# Fitting a nanobody to an NTF2 family protein

The starting design is a nanobody that sits against strands and neighboring loops of its target, a nuclear transport factor 2 (NTF2) family protein from Paracoccaceae.

Target sequence: MGYTSFFKYMADRHLEGHDALVSRNFVFPLPIFVKDKVSVIKTEQAFRVLLAEYRATLELAGLVRTDTRQILAQRQQPDGISIAVEKQYYDINDVVCGSCQVTYFATVENDRLRFHMVEYTDIKAPMPLDQISIFKAA

Starting nanobody: QVQLQESGGGLVQAGGSLRLSCKASGILSSFNLLTWYRQAPGKERELVALITKAGFKFTVDSVKGRFTISRDNVQNTVYLEMNNLKPEDTAVYYCNADYENEEPDYWGQGTQVTVSS

The predicted pose of the binder on its target:
């Protein structure tokens, strides 16, 4: 089953500053893994702060477009799905300025994906994402 | 309001196994995130393993393949099965339970695990 359009929709809503339309798809507390480190985001409000920080960092780096592509979707546990996507970030000249792979661990609740855990991998420079709190890591 | 009590710690030789239990005084299935942490002397507390309400699990690389988190919602208990224990696993192990958008999370008082060489 394809989820690329949903993740593109979420990326667009995030860049447009509609953080509530993004955050409503997540369950809190939310573990977010970056490489081998974990941050637990305790509340939806804290996550909206993180989304704003993320957007500001992209804007300061001159990133004007995000492309999202589904890599894999796998059934997990009896009722879960893992969905891996690749995100690529572009500047005004259509140059790729960064990329990462993100895996979302989800259930379907009332015909909506609900994300319980998120893992970032394959984070590739040059990318200003190390200025974002979850990527600074302890 | 909710109380967590760890048990199952003790002294074990390297290569041995232990099963830690964390009994909750409330309904375990109402927690969105259940986590085991550990703290060795002179070190900061670190996350070891977690399980979400939906059953997604994570273990840190240093214990991957050796430790397994699970839960029993009927018994209101979360478990940490620890195999092939190493001296560097020596620590006080803490259980943590957290609700969505509610109160501060809840902690047990800890159980000591000591692994001798």
């Amino acid at each position: 089953m394809g989820y690329t359009s949903f993740f593109k929709y979420m990326a667009d809503r995030h860049l447009e500053g509609h953080d509530a339309l993004v955050s409503r798809n997540f369950v809190f507390p939310l573990p977010i893994f970056v490489k081998d480190k974990v941050s637990v985001i305790k509340t939806e409000q804290a996550f909206r702060v993180l989304l704003a920080e993320y957007r500001a960092t992209l804007e300061l780096a001159g990133l004007v477009r995000t492309d999202t592509r589904q890599i894999l979707a796998q059934r997990q546990q009896p009722d879960g799905i893992s969905i891996a996507v690749e995100k690529q970030y572009y500047d005004i000249n259509d140059v790729v300025c960064g990329s990462c792979q993100v895996t979302y661990f989800a259930t379907v609740e009332n015909d909506r994906l609900r994300f319980h855990m998120v893992e970032y991998t394959d984070i590739k420079a040059p990318m200003p994402l190390d200025q974002i709190s979850i990527f600074k890591a302890a | 309001q909710v109380q967590l009590q760890e048990s199952g710690g003790g002294l074990v030789q390297a290569g041995g196994s232990l099963r830690l239990s964390c009994k909750a005084s409330g309904i375990l299935s109402s927690f969105n995130l259940l986590t085991w942490y550990r703290q060795a002397p002179g070190k900061e507390r670190e996350l070891v393993a977690l399980i979400t309400k939906a059953g997604f699990k994570f273990t840190v690389d240093s214990v991957k393949g050796r430790f397994t988190i699970s839960r029993d919602n009927v018994q209101n208990t979360v478990y940490l099965e620890m195999n092939n224990l190493k001296p560097e696993d020596t620590a006080v192990y803490y259980c943590n339970a957290d609700y969505e958008n509610e109160e501060p999370d809840y902690w047990g008082q800890g159980t000591q695990v000591t692994v001798s060489s």

Residues are numbered sequentially along each chain, without an antibody scheme. CDR1 lies by the target's Phe28, Pro29 and Pro31, CDR2 covers a surface that includes target Phe33, Phe105, His116 and Met117, and CDR3 reaches target Lys42. All structures and binding effects here are computed, not measured. Each mutant is made from the best design so far, called the working design.

## CDR2 and the target's strands

The first mutant is L50F/F56P/D98E. Binder Leu50 rests on target Pro31 and Phe33, Phe56 covers the target's patch around Phe105 and His116, and Asp98 forms a salt bridge with target Lys42. This variant is predicted to be a far weaker binder than the working design. No reliable pose emerges, so there are no contacts to explain why, though proline may distort CDR2.

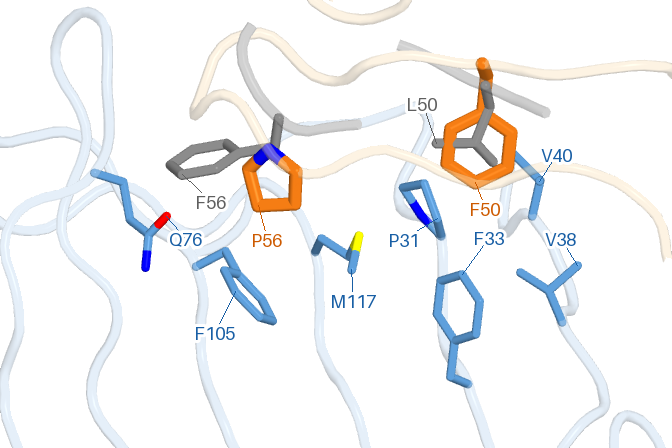
F56P and L50F near target Pro31, Phe33 and Phe105, with old side chains gray, new ones orange and target residues blue. These views use one predicted model apiece and draw its polar contacts as dashes; the discussion ignores those that don't recur across predictions.

L50V/F56L/F58V changes Leu50 and Phe56 along with binder Phe58, which leans on target Phe33. Its affinity is estimated to be far lower than the working design's. Its placement on the target is uncertain, but shrinking three hydrophobic side chains together plausibly leaves too little to cover the strands.

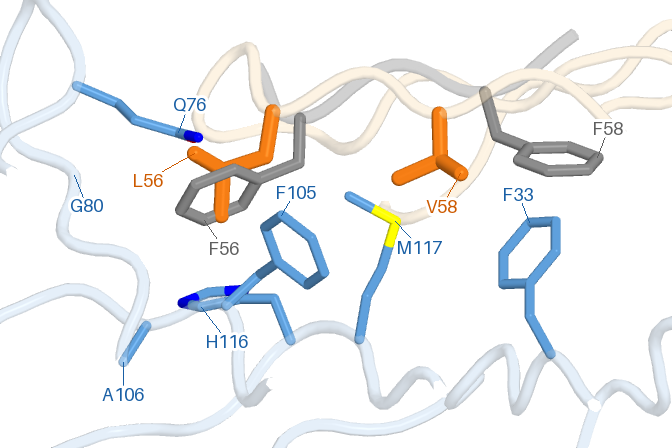
F56L and F58V with target Phe33, Phe105, His116 and Met117.

L33F/T52F/Y99F replaces binder Leu33, nestled against target Pro29, Pro31 and Val40, and two peripheral residues: Thr52 near target Pro31 and His116, and Tyr99 near target Pro29. The predicted effect on binding is strongly unfavorable. Without a dependable pose, the loss cannot be traced to any one substitution.

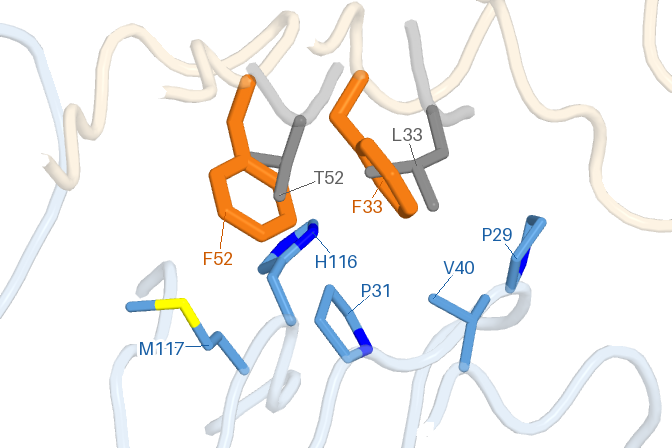
L33F and T52F with target Pro29, Pro31, Val40 and His116.

A54G/F56R/D98G alters binder Ala54, which touches target His116, along with Phe56 on the strands and Asp98 beside target Lys42. In simulations of the complex, it binds about as favorably as the working design and is not kept. The pose shifts, and Arg56 meets target Phe33 and Met117 while forming a salt bridge with Glu119. That pairing may offset the contacts given up by the two glycines.

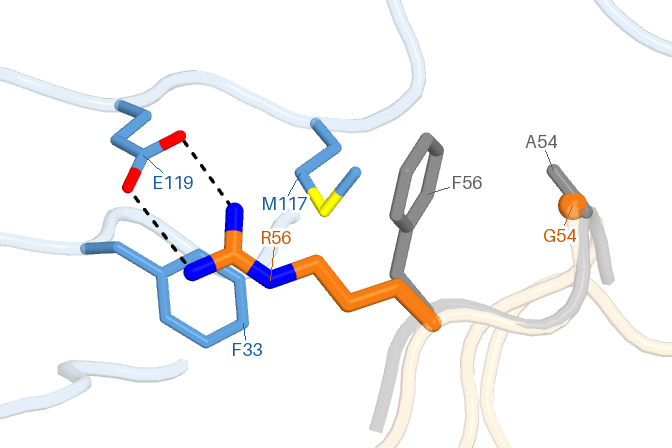
F56R and A54G with target Phe33, Met117 and Glu119, the old binder laid onto the new pose.

F56Q/F58Y changes the binder rings that lie on target Phe105 and Phe33, respectively. In a word, the prediction is worse. Gln56 touches target Phe105 and hydrogen-bonds to the Ala106 backbone, while Tyr58 contacts target Phe33 and Met117. The new hydrogen bond probably cannot repay the loss of Phe56's broad packing.

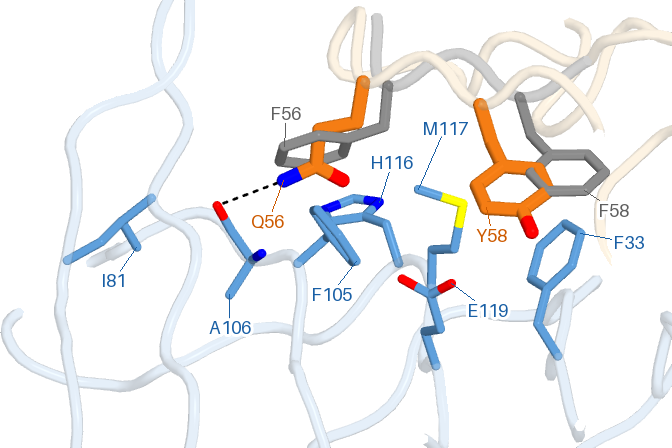
F56Q and F58Y with target Phe33, Phe105, Ala106 and Met117.

L50I/A54S/F56I revisits the CDR2 residues covering target Pro31, Phe33 and the His116 patch. The result is a weaker predicted binder than the working design. Ile50 keeps leucine's partners, but Ser54 only grazes the target, and Ile56 no longer reaches target Gly80 or Met117. Thinner hydrophobic coverage is a likely cause.

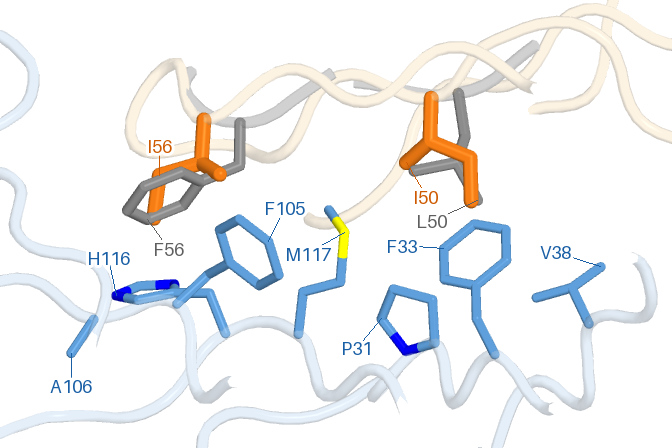
F56I and L50I with target Pro31, Phe33, Phe105 and His116.

## The proline patch and its surroundings

L33F alone replaces the binder leucine lying on target Pro29, Pro31 and Val40. Its estimated affinity is higher than the working design's, and it is carried forward. The ring keeps the same partners and may cover them more fully, since aromatic faces pack well against proline. Elsewhere, binder Leu47, Thr52 and Phe58 gain contact with target Phe33, Met117 and Glu119, respectively.

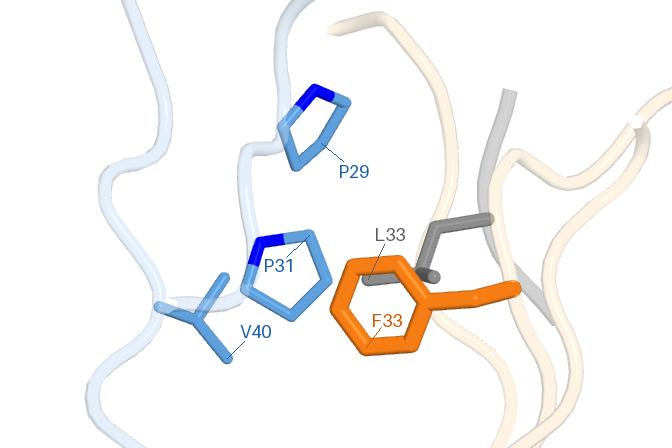
L33F with target Pro29, Pro31 and Val40.

Next comes N32E/A54V/F58K. In the working design, Asn32 hydrogen-bonds to the target's Pro29 backbone, Ala54 touches target His116, and Phe58 lies against target Phe33, Met117 and Glu119. The computed effect is favorable, and this becomes the working design.

Glu32 rests on target Val27 and Pro29, and Val54 spans target Thr107 and His116. Lys58 still contacts target Phe33 and Met117, and adds salt bridges to Asp36 and Glu119. Lysine's hydrocarbon stem and charged tip seem suited to a greasy surface bordered by acids, although no single substitution can claim the gain.

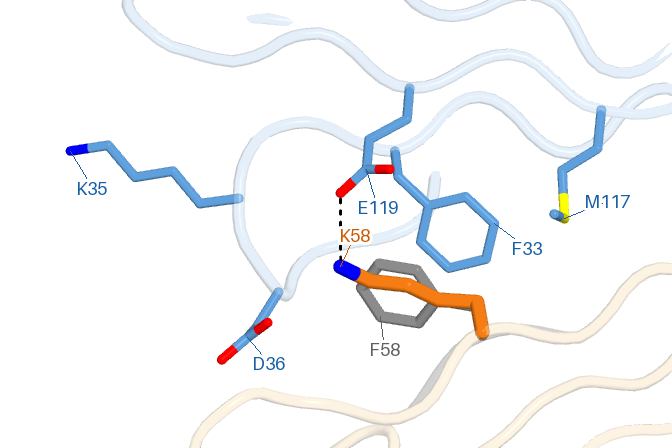
F58K with target Phe33, Asp36, Met117 and Glu119.

F33Y/G55L/D98S changes binder Phe33 on the target's prolines, Gly55 at the edge of target Gln77, and Asp98, the partner of target Lys42. The modelled complex is far less favorable than the working design's. Tyr33 retains its neighbors, while Leu55 and Ser98 make only glancing contact. Binder Asp105 takes over the Lys42 salt bridge, and binder Lys58 loses its link to target Asp36. A hydroxyl may be costly on the nonpolar patch, but these contacts do not fully explain so large a drop.

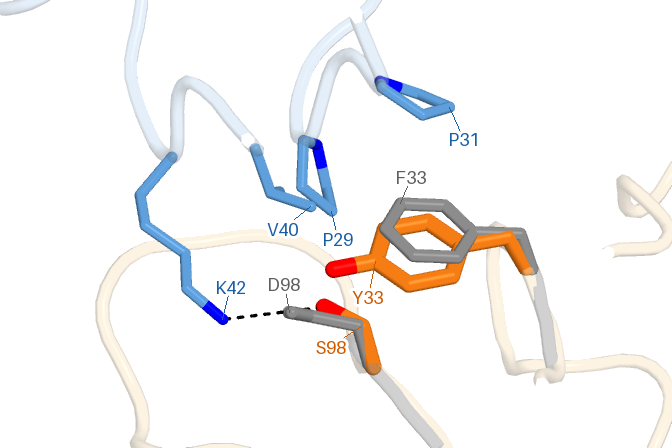
F33Y and D98S with target Pro29, Pro31, Val40 and Lys42.

K57M/E100H/E103W swaps three binder residues that merely brush the target: Lys57 at Met117, Glu100 at Phe28 and Pro29, and Glu103 at Lys42. The one-word summary of the prediction is neutral, so the working design stays. Met57 and His100 remain marginal and Trp103 finds no lasting contact, which probably explains the lack of change.

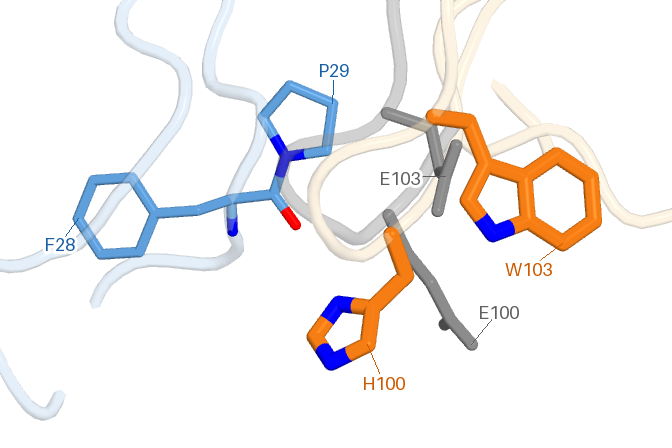
E100H and E103W with target Phe28 and Pro29.

F33W/L50V/V54S alters binder Phe33 on the proline patch, Leu50 on target Pro31 and Phe33, and Val54 on target Thr107 and His116. This variant is expected to be a much weaker binder than the working design. It has no trustworthy pose to inspect. Tryptophan may be too bulky, or the smaller CDR2 side chains may pack poorly.

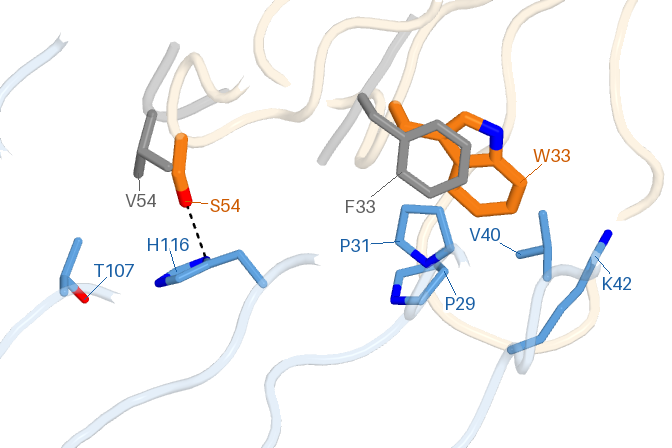
F33W and V54S with target Pro29, Pro31, Thr107 and His116.

F33L/E100H restores leucine in place of the binder ring on the prolines and replaces Glu100, which skims target Phe28 and Pro29. Affinity is estimated to be higher than the working design's, and both substitutions are kept.

Leu33 holds the same patch, and His100 hydrogen-bonds to the target's Phe28 backbone. Neighboring binder Asn101 gains a backbone-to-backbone hydrogen bond with Phe28 and another bond to the backbone of target Glu44. These seem to outweigh the losses, including the salt bridge from binder Lys58 to target Asp36. His100 makes no such bond in K57M/E100H/E103W, so its value may depend on the surrounding binder residues, perhaps including the smaller Leu33.

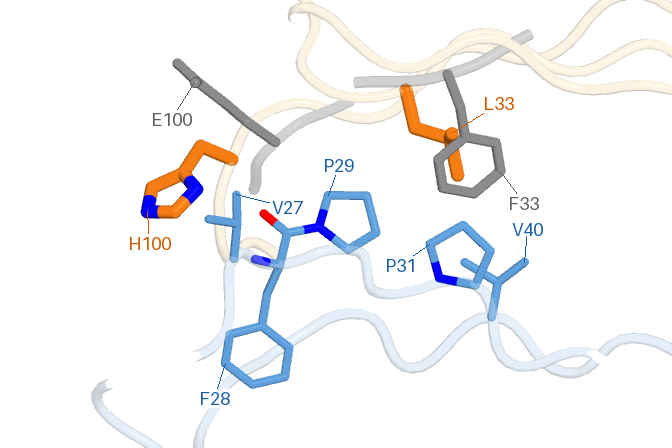
F33L and E100H with target Phe28, Pro29, Pro31 and Val40.

## Polar contacts in CDR2 and CDR3

V54P/K58H/D98Q changes Val54, on target Thr107 and His116, and the binder residues salt-bridged to target Glu119 and Lys42. Essentially no effect on binding is predicted, and the mutant is set aside. Pro54 keeps valine's partners, His58 lies on target Phe33 and Met117, and Gln98 on target Pro29. Both salt bridges disappear, but retained packing and a new hydrogen bond from the binder's Glu103 backbone to target Lys42 may compensate.

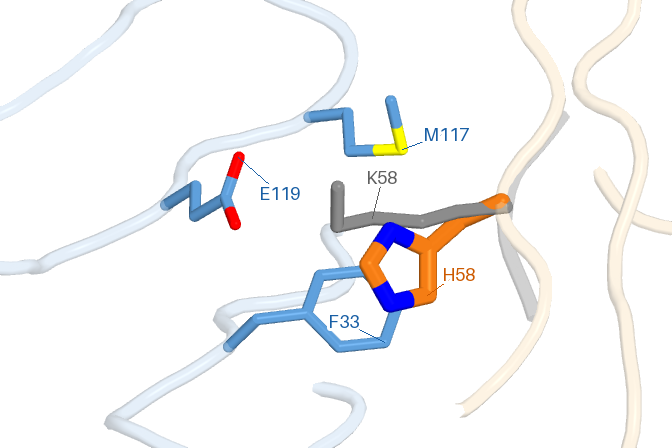
K58H with target Phe33, Met117 and Glu119.

D98Q alone replaces the binder aspartate that touches target Pro29 and pairs with Lys42. In simulation it binds about as favorably as the working design, which keeps Asp98. Gln98 stays against Pro29, and the binder's Glu103 backbone again picks up Lys42. The charge at binder position 98 therefore appears dispensable.

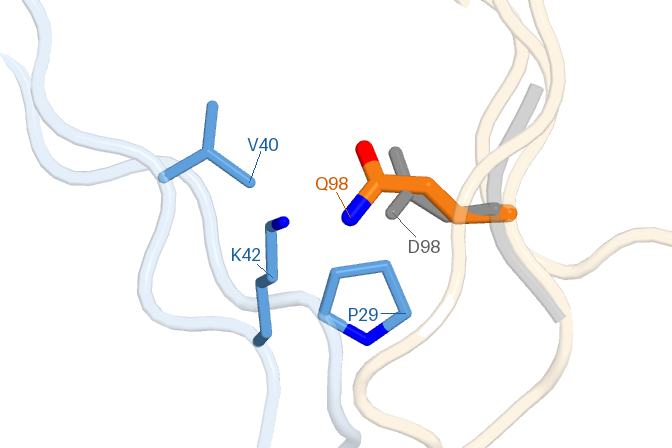
D98Q with target Pro29, Val40 and Lys42.

T52N/N101M changes binder Thr52, which hardly reaches target His116, and Asn101, which contacts target Thr43 and bonds to the Phe28 and Glu44 backbones. Put briefly, the prediction is much worse. Asn52 stays peripheral, Met101 has no stable contact, and binder Glu32 and Glu103 lose their hold on target Val27 and Thr43. Loss of the asparagine's hydrogen bonds is the likelier cause, although T52N may contribute.

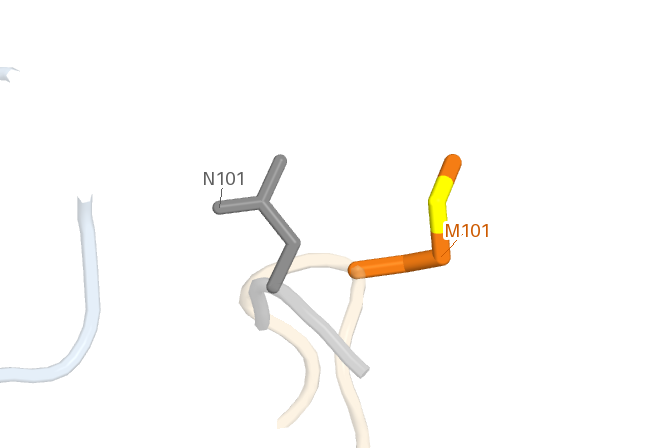
N101M, with the old binder laid onto the new pose and no target residues drawn.

K58H alone replaces the binder lysine that lies along target Phe33 and Met117 and pairs with Glu119. It is predicted to be about as effective a binder as the working design, so lysine stays. His58 keeps the Phe33 and Met117 contacts and hydrogen-bonds to Glu119, apparently an adequate substitute for the salt bridge.

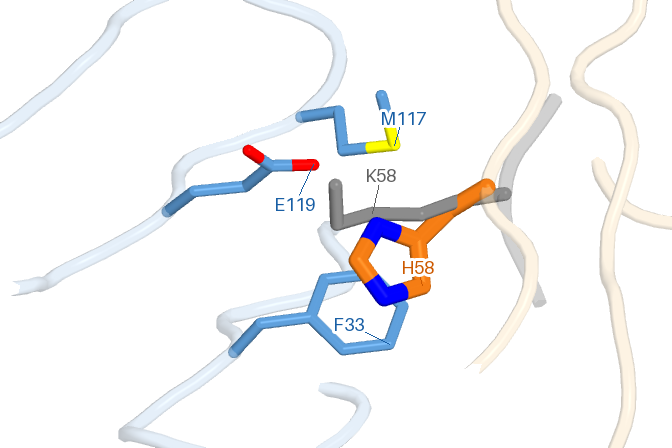
K58H beside target Phe33, Met117 and Glu119.

## What this target wants from a binder

The best design overall carries N32E/A54V/F58K/E100H and is predicted to bind far better than the starting nanobody.

Final sequence: QVQLQESGGGLVQAGGSLRLSCKASGILSSFELLTWYRQAPGKERELVALITKVGFKKTVDSVKGRFTISRDNVQNTVYLEMNNLKPEDTAVYYCNADYHNEEPDYWGQGTQVTVSS

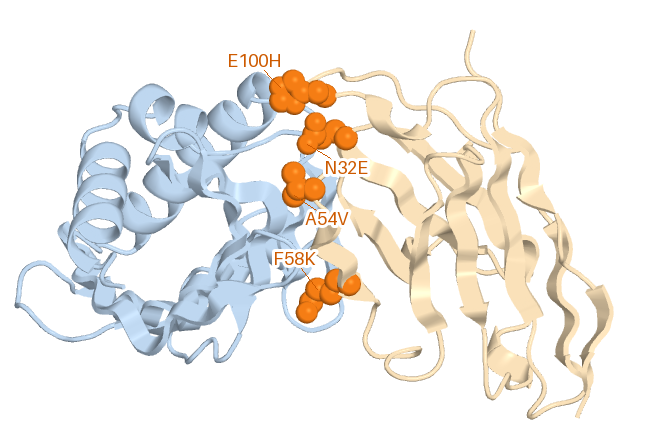
The whole final complex, with the target pale blue, the binder pale orange and side chains that differ from the start as orange spheres.

The predictions favor a hydrophobic center with polar contacts around it. Target Pro29, Pro31 and Val40 suit leucine or phenylalanine at binder position 33: phenylalanine is preferred in the starting design, while the best design pairs leucine with His100. Over the strands, the favored binder residues are Leu50, a compact nonpolar side chain such as Val54, and the broad ring of Phe56, although Arg56 is tolerated in one shifted pose. Binder position 58 takes lysine or histidine, either of which packs while engaging target Glu119.

Along the target's loops, the predictions favor binder Glu32 against target Val27 and Pro29, with binder His100 and Asn101 hydrogen-bonding to the target backbone. Binder position 98 accepts glutamine as readily as aspartate.

The changes to avoid are less certain, because each comes bundled with others. Predicted binding falls in mutants that put tyrosine or tryptophan at binder position 33, replace Leu50 or Thr52, put serine at 54, trade Phe56 for a smaller side chain, or give up Asn101.